The target was a DinB-like domain-containing protein from Bacteroidota.

Target sequence: MEPAEIFVQAALKSWNIQLKRADAFFDTISDEGLQQEIAPGKNRLIYLMGHLIAVNDSMTSLFGQGERSFEHLDDAFVKNPDRSGLPMPDAASLREDWRKAKSILTANFAALSPADWMSRHTAMTDEDFAKEPSRNKLSVLLNRTNHMAYHIGQMVLVKGKS

Starting binder sequence: QRAAEAREDAQEFVDQFRQAVRAAARSGSDSILVRFMRQFLRAELAQLQRQLQDADEDDDDEVRPSLRWMAREFREMLRVLDEMARRQ

Predicted complex (target, then binder):
């Protein structure tokens, strides 16, 4: 197996570890528990759930794999802070969206060859990529993996209060 | 049981990444891939260090040995990748 392919598989393993952690957390916490804030005056767990769905969903378009399924979540969960007065889906809807988003991304990632992972994402121009070829699809995956780990770290601090 | 599953996952992940580092060393992989592997491994090591701090604060003897072992392995692989980067 070529070095790039082996490395892509290791990066995907890292992503799946964080995905498993988030999935386990959401499976164990109640709908009432999702209304808890990570600290007084900070984001609620339900906000972070929608935030993770929407941010991860952006990889569908960044990787050129079609239209995003959850772009409608951006307004409430990405573009605006928690408690902004915007309507939010209930916990049951977000749990369903979480499940669907995982399934979509898993299939999307499986469709990419090692060369695809090393190619530019759609937010990079060809000119920008020629200057910085390490800013590829795999770099986005690494960034999103780290982003998910960051928020999981916030969420597990509330773990014993569910 | 969770400790056994976590240890198995950690061993599999370390083995997989060690294989990538060895393959890169054998093939003389280009500087872009080596730089990317170093960046990735540094991020993973930083996360492990935070997990070790949490385990120390919680006095969690169940996970601590696996986390220490992973951190040691990642530091060794970084040393190899650093040497490869210097030769390029």
């Amino acid at each position: 197996m070529e070095p790039a392919e082996i490395f892509v598989q290791a990066a995907l393993k890292s992503w799946n570890i964080q995905l498993k952690r988030a999935d386990a957390f959401f499976d164990t916490i109640s709908d009432e528990g999702l209304q808890q804030e990570i600290a007084p005056g900070k984001n609620r767990l339900i906000y972070l759930m929608g935030h993770l769905i929407a941010v991860n969903d952006s990889m569908t378009s960044l990787f050129g794999q079609g239209e995003r399924s959850f772009e409608h979540l951006d307004d409430a969960f990405v573009k605006n802070p928690d408690r902004s007065g915007l309507p939010m889906p209930d916990a049951a809807s977000l749990r369903e969206d979480w499940r669907k988003a995982k399934s979509i991304l898993t299939a999307n990632f499986a469709a990419l060859s090692p060369a695809d992972w090393m190619s530019r994402h759609t937010a990079m121009t060809d000119e920008d990529f020629a200057k910085e070829p390490s800013r590829n699809k795999l770099s986005v995956l690494l960034n999103r993996t780290n982003h998910m780990a960051y928020h999981i770290g916030q969420m597990v601090l509330v773990k014993g209060k569910s | 049981q969770r400790a056994a599953e976590a240890r198995e996952d950690a061993q599999e992940f370390v083995d997989q990444f060690r294989q990538a580092v060895r393959a890169a060393a054998r093939s003389g992989s280009d500087s872009i891939l080596v730089r990317f592997m170093r960046q990735f491994l540094r991020a993973e090591l930083a996360q492990l260090q935070r997990q070790l701090q949490d385990a120390d604060e919680d006095d969690d003897d169940e996970v601590r040995p696996s986390l220490r072992w992973m951190a040691r392995e990642f530091r060794e692989m970084l040393r190899v990748l650093d040497e490869m980067a210097r030769r390029q």

All structures here were computed rather than measured, so every effect on binding is a prediction.

## Candidate 1: position 47

Swapping the binder's Gln47 to Asp was predicted to weaken binding. From the second helix, the glutamine had only grazed the target's Gln18, Arg21 and Ala149. Aspartate may have been too short to serve here, but the model could not place this candidate reliably, and the cause remained unclear.

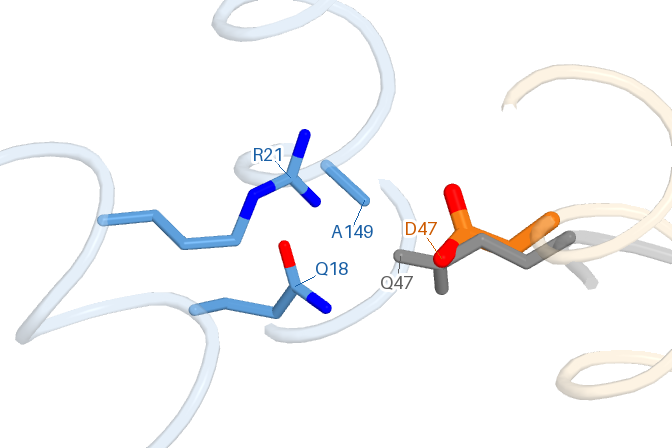
Gln47 to Asp near the target's Gln18, Arg21 and Ala149, with the old side chain gray, the new one orange and target residues blue. Each close-up shows one of several predicted models, with close polar atoms joined by dashes; a bond that most other predictions lack is treated as absent in the text.

## Candidate 2: positions 19, 35 and 40

With Gln19 to Val, Arg35 to Tyr and Phe40 to Val, the binder was less likely to bind, by the model. Gln19 had rested against the target's Ile6, Arg35 had brushed Ser134, and Phe40 had lain against Phe7, Ser14 and Leu142. No dependable complex emerged. Losing the large ring was a plausible cause, though no swap was tested alone.

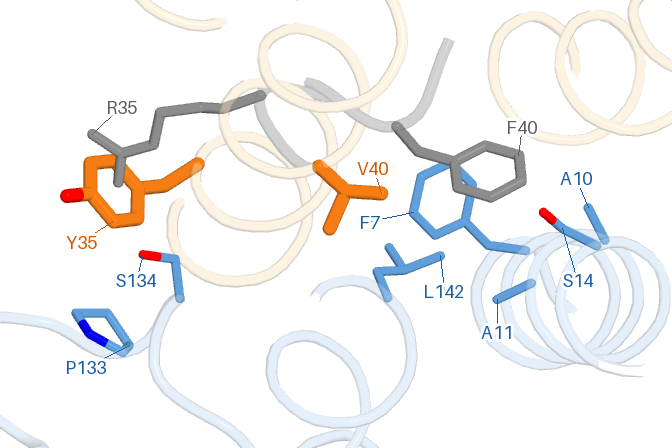
Phe40 to Val and Arg35 to Tyr, with target residues including Phe7, Ser14, Ser134 and Leu142.

## Candidate 3: position 33

Leu33 to Ala weakened predicted binding. This second-helix leucine had covered the target's Pro3, Ala4 and Phe7. A methyl group probably could not fill that nonpolar patch, although the new arrangement was too uncertain to show it.

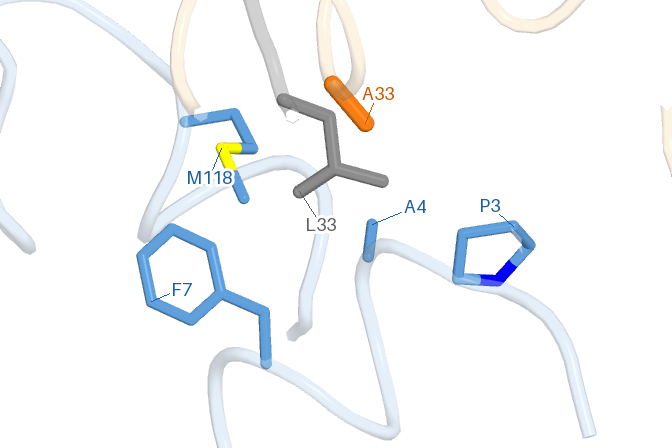
Leu33 to Ala beside the target's Pro3, Ala4, Phe7 and Met118.

## Candidate 4: position 23

Changing Ala23 to Ile made binding less likely, by the model. The alanine, in the first helix, had sat against the target's Pro3. A branched side chain may have crowded that close approach, but again the binder's placement was unresolved.

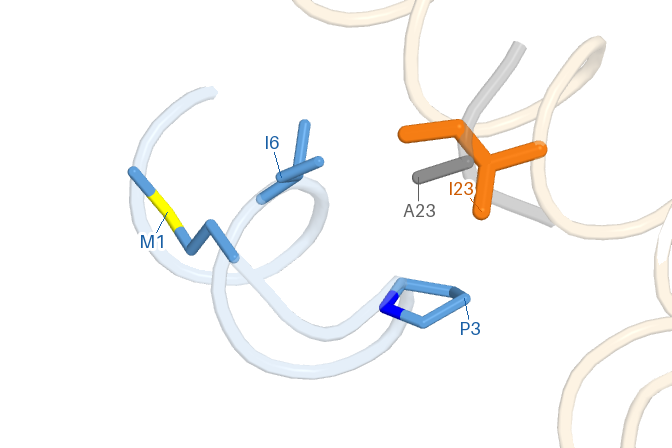
Ala23 to Ile near the target's Met1, Pro3 and Ile6.

## Candidate 5: position 36

Phe36 to Met was predicted to strengthen binding greatly, and this candidate became the current lead. The ring, on the second helix, had touched the target's Phe7, Leu138 and Ser139. Methionine kept these partners and also reached Met118, Ser134 and Asn136. Its flexible, unbranched chain probably followed this uneven surface better than a rigid ring could.

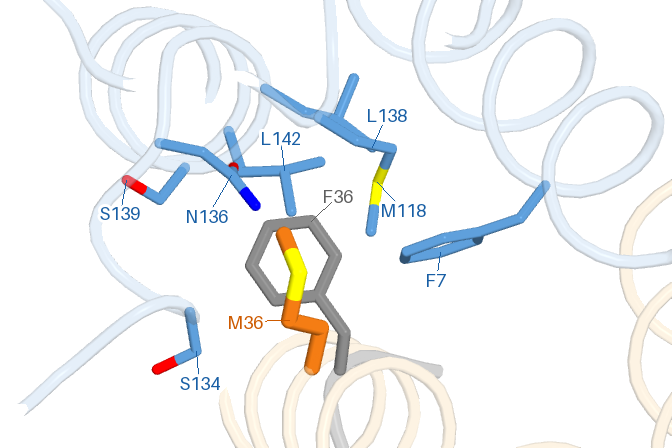
Phe36 to Met among the target's Phe7, Met118, Ser134, Asn136, Leu138, Ser139 and Leu142.

## Candidate 6: position 29

Ser29 to Trp left the binder much less likely to bind than the current lead, by the model. The serine, in the loop between the helices, had skimmed the target's Pro3. Tryptophan pressed against that proline, while the binder's Ala23 lost it and Leu33 gained the target's Met118. The bulky ring may have displaced its neighbors or strained the loop.

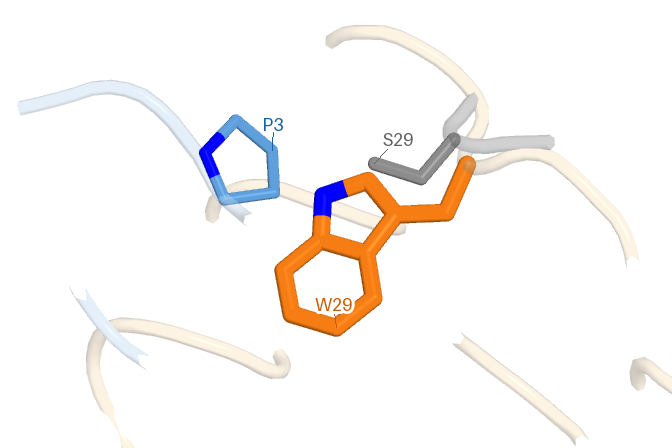
Ser29 to Trp beside the target's Pro3.

## Candidate 7: positions 20, 24 and 27

Together, Ala20 to Ser, Ala24 to Leu and Ser27 to Asp were predicted to weaken binding sharply. At position 20, serine kept the target's Ile6 and hydrogen-bonded to the Pro3 backbone, but gave up Phe7. Positions 24 and 27 had both lain at the fringe of Pro3. Leu24 now leaned on it, whereas Asp27 came near the target's Glu2, a like charge.

Farther along the first helix, Phe13 traded the target's Ile17 for Ala10, and Gln16 lost Lys13. Charge repulsion and a hydroxyl in a nonpolar site were both plausible costs, but could not be separated.

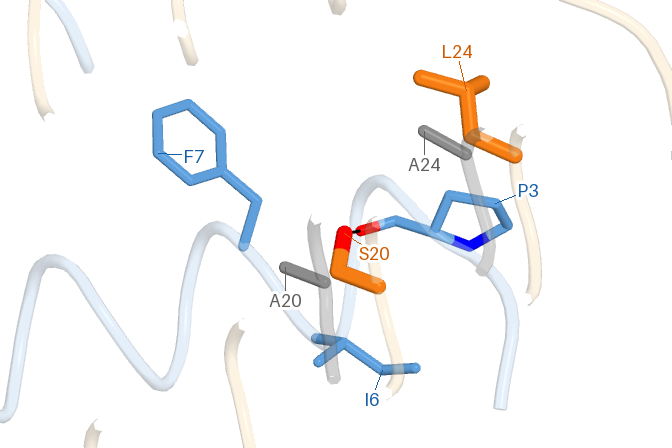
Ala20 to Ser and Ala24 to Leu near the target's Pro3, Ile6 and Phe7.

## Candidate 8: position 37

Met37 to Leu brought a large drop in predicted binding. Both side chains touched the target's Phe7, so the visible differences lay elsewhere. The binder's Leu33 exchanged Phe7 for Met118, Ala20 left the target's Ile6, and Phe13 left Lys13. Leucine's branch may have shifted how the helices sat, despite its similar size and hydrophobicity.

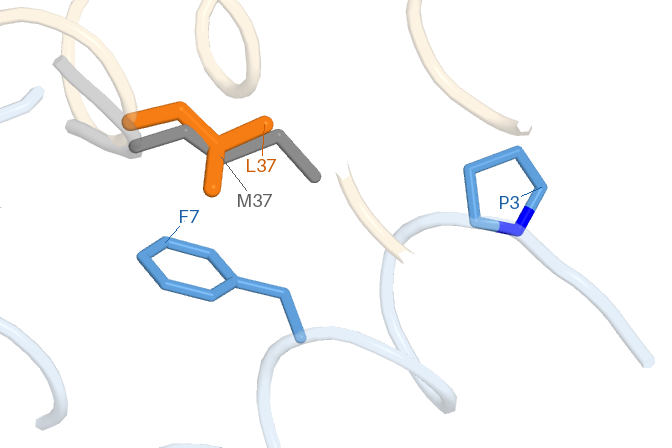
Met37 to Leu beside the target's Pro3 and Phe7.

## Candidate 9: position 44

After the swap of Glu44 to Met, the binder was more likely to bind, by the model, and became the current lead. The second-helix glutamate had hydrogen-bonded to the target's Ser14, whereas methionine only brushed Ser14 and Asn146. The binder's Phe40 gained Asn146 but lost Phe7, and Phe13 lost Ile17.

These contacts did not readily explain the gain. Possibly the hydrogen bond had not repaid the cost of drawing a carboxylate out of water.

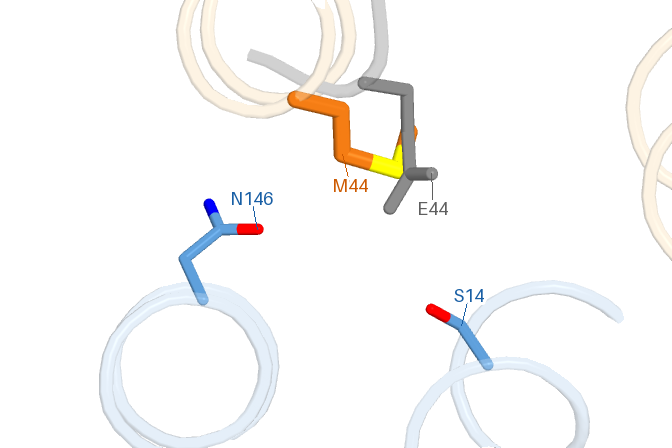
Glu44 to Met near the target's Ser14 and Asn146.

## Candidate 10: positions 2, 47 and 50

Predicted binding weakened with Arg2 to Pro, Gln47 to Tyr and Arg50 to Ala. In the current lead, Gln47 lay against the target's Asn146 and hydrogen-bonded to its backbone. Tyrosine touched Asn146 and Tyr150 but lacked that bond. Arg2 had grazed the target's Ala24 and Thr28, and Arg50 had grazed Tyr150, while neither replacement held a lasting contact.

Contacts also shifted around the binder's Glu12, Phe13 and Phe40. The added aromatic surface may not have offset what was lost, but no single swap could be blamed.

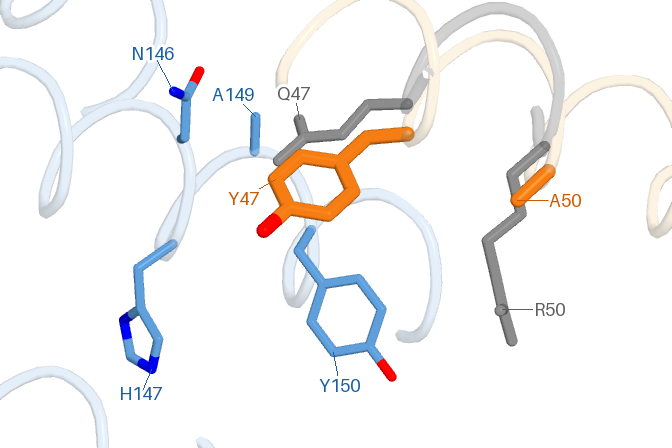
Gln47 to Tyr and Arg50 to Ala near the target's Asn146, His147, Ala149 and Tyr150.

## Candidate 11: positions 17, 32 and 47

Phe17 to Leu, Ile32 to Val and Gln47 to Glu were jointly predicted to strengthen binding, and all were carried into the current lead. Leu17 met the target's Ala10 as well as Phe7, the ring's partner in the preceding lead. Val32 kept isoleucine's contacts with the target's Pro133 and Ser134. Glu47 gave up Asn146, hydrogen bond included, and settled against Ala149.

Elsewhere, the binder's Arg35 formed a salt bridge with Glu132, Phe13 regained Ile17, and Phe40 regained Phe7. Smaller nonpolar side chains may have let the helices seat better, although the credit belonged to the set. The result also suggested that negative charge alone had not been the trouble with Asp47.

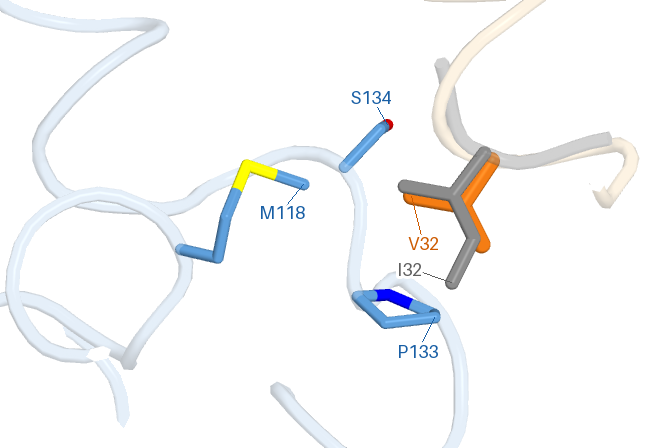
Ile32 to Val beside the target's Met118, Pro133 and Ser134.

## Candidate 12: position 16

Gln16 to Leu left predicted binding essentially unchanged, so the current lead kept its glutamine. Both first-helix side chains lay along the target's Ala10 and Lys13, and leucine added Gln9. This partly polar surface apparently offered little reward for extra hydrophobicity.

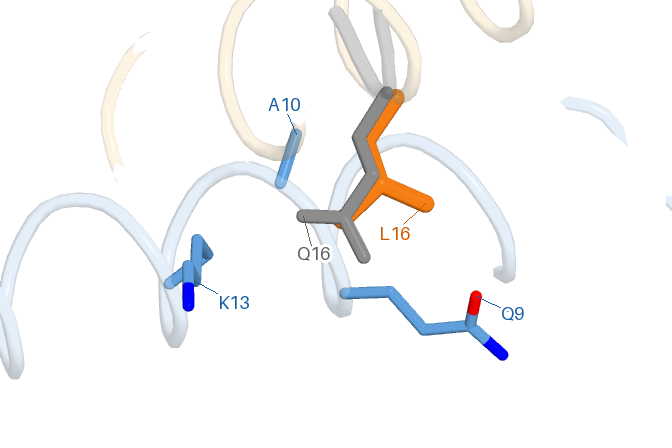
Gln16 to Leu alongside the target's Gln9, Ala10 and Lys13.

## Candidate 13: position 9

Replacing Asp9 with Gln made the binder far less likely to bind, by the model. The first-helix aspartate had formed salt bridges with the target's Lys13 and Lys20 while resting on Ile17. Glutamine merely skimmed Ile17 and Lys20. The binder's Glu5 also lost its salt bridge to Lys20, and Phe40 lost Asn146. Either the missing charge or the longer chain could have been responsible.

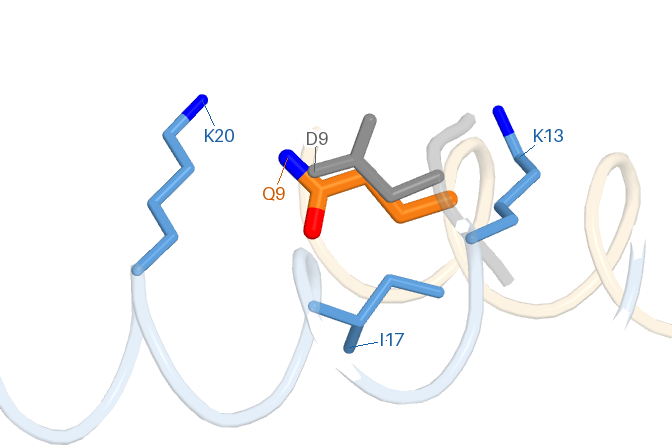
Asp9 to Gln near the target's Lys13, Ile17 and Lys20.

## Candidate 14: positions 8, 24 and 51

The combination of Glu8 to Arg, Ala24 to Leu and Gln51 to Arg was about as likely to bind as the current lead, by the model, and was not kept. Position 8 had no lasting target contact in either form. Leu24 closed in on the target's Pro3, while Arg51 put a like charge near Arg21, which glutamine had only brushed. The binder's Leu33 traded Phe7 for Met118.

Gains and costs may have cancelled. The tolerance of Leu24 here hinted that the other swaps had mattered more in candidate 7.

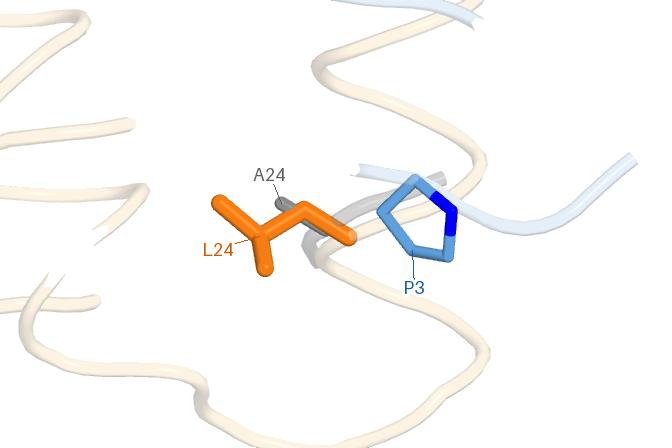
Ala24 to Leu beside the target's Pro3.

## Candidate 15: position 9

Asp9 to Asn was predicted to weaken binding severely. Asparagine made only glancing contact with the target's Lys13 and Ile17, and the aspartate's salt bridges disappeared. So did those from the binder's Glu5 to Lys20 and Arg35 to Glu132. Phe40 lost Asn146, though Gln16 gained Gln9. Since asparagine is close to aspartate in size, the two swaps at this position together pointed to charge as the essential feature.

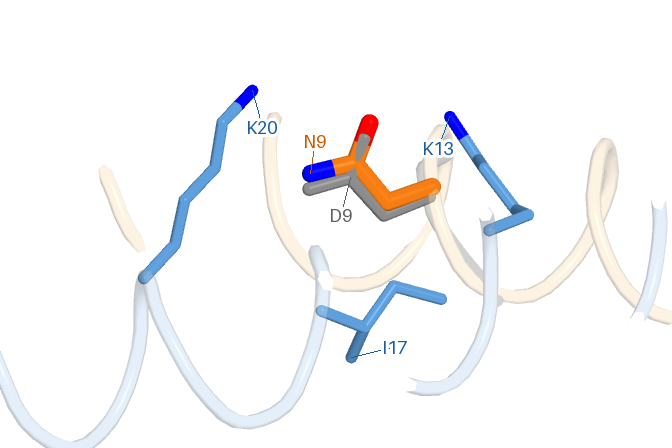
Asp9 to Asn near the target's Lys13, Ile17 and Lys20.

## What the predictions favored

Candidate 11 was the best design overall, with a confidently modeled interface and much stronger predicted binding than the start. It carried Phe17 to Leu, Ile32 to Val, Phe36 to Met, Glu44 to Met and Gln47 to Glu.

Final binder sequence: QRAAEAREDAQEFVDQLRQAVRAAARSGSDSVLVRMMRQFLRAMLAELQRQLQDADEDDDDEVRPSLRWMAREFREMLRVLDEMARRQ

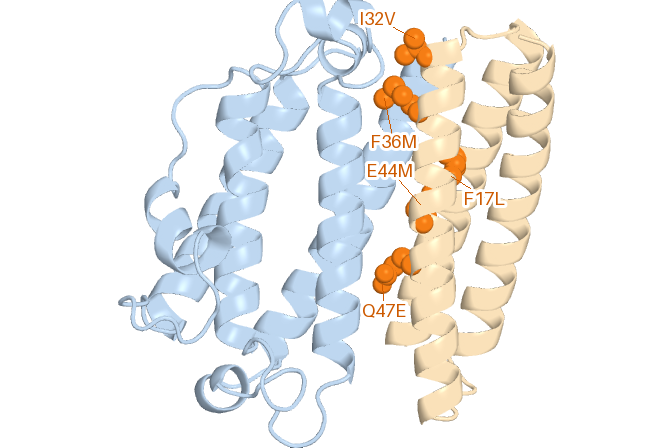
The whole final complex, with the target pale blue, the binder pale orange and side chains that differ from the start as orange spheres.

The predictions favored a closely fitted nonpolar core around the target's Phe7, built from the binder's Leu17, Ala20, Leu33, Met36, Met37 and Phe40. Shape seemed to matter as much as hydrophobicity, since methionine outdid phenylalanine at 36 and leucine at 37, and position 33 needed more than a methyl group. The binder's Phe13 extended this surface toward the target's Ile17, and at position 44 methionine was preferred to glutamate.

Beside the core, the model favored acidic side chains facing the target's Lys13 and Lys20, above all Asp9, accompanied by Glu5 and Glu12. Position 47 accommodated glutamine or glutamate, while position 16 took glutamine or leucine equally well.

The changes to avoid, by these predictions, were neutralizing Asp9, shortening position 47 to aspartate, and adding bulk at 23 or 29 near the target's Pro3. More tentatively, because they appeared only in combinations, so were shrinking Phe40, making position 20 polar and placing an acid near the target's Glu2.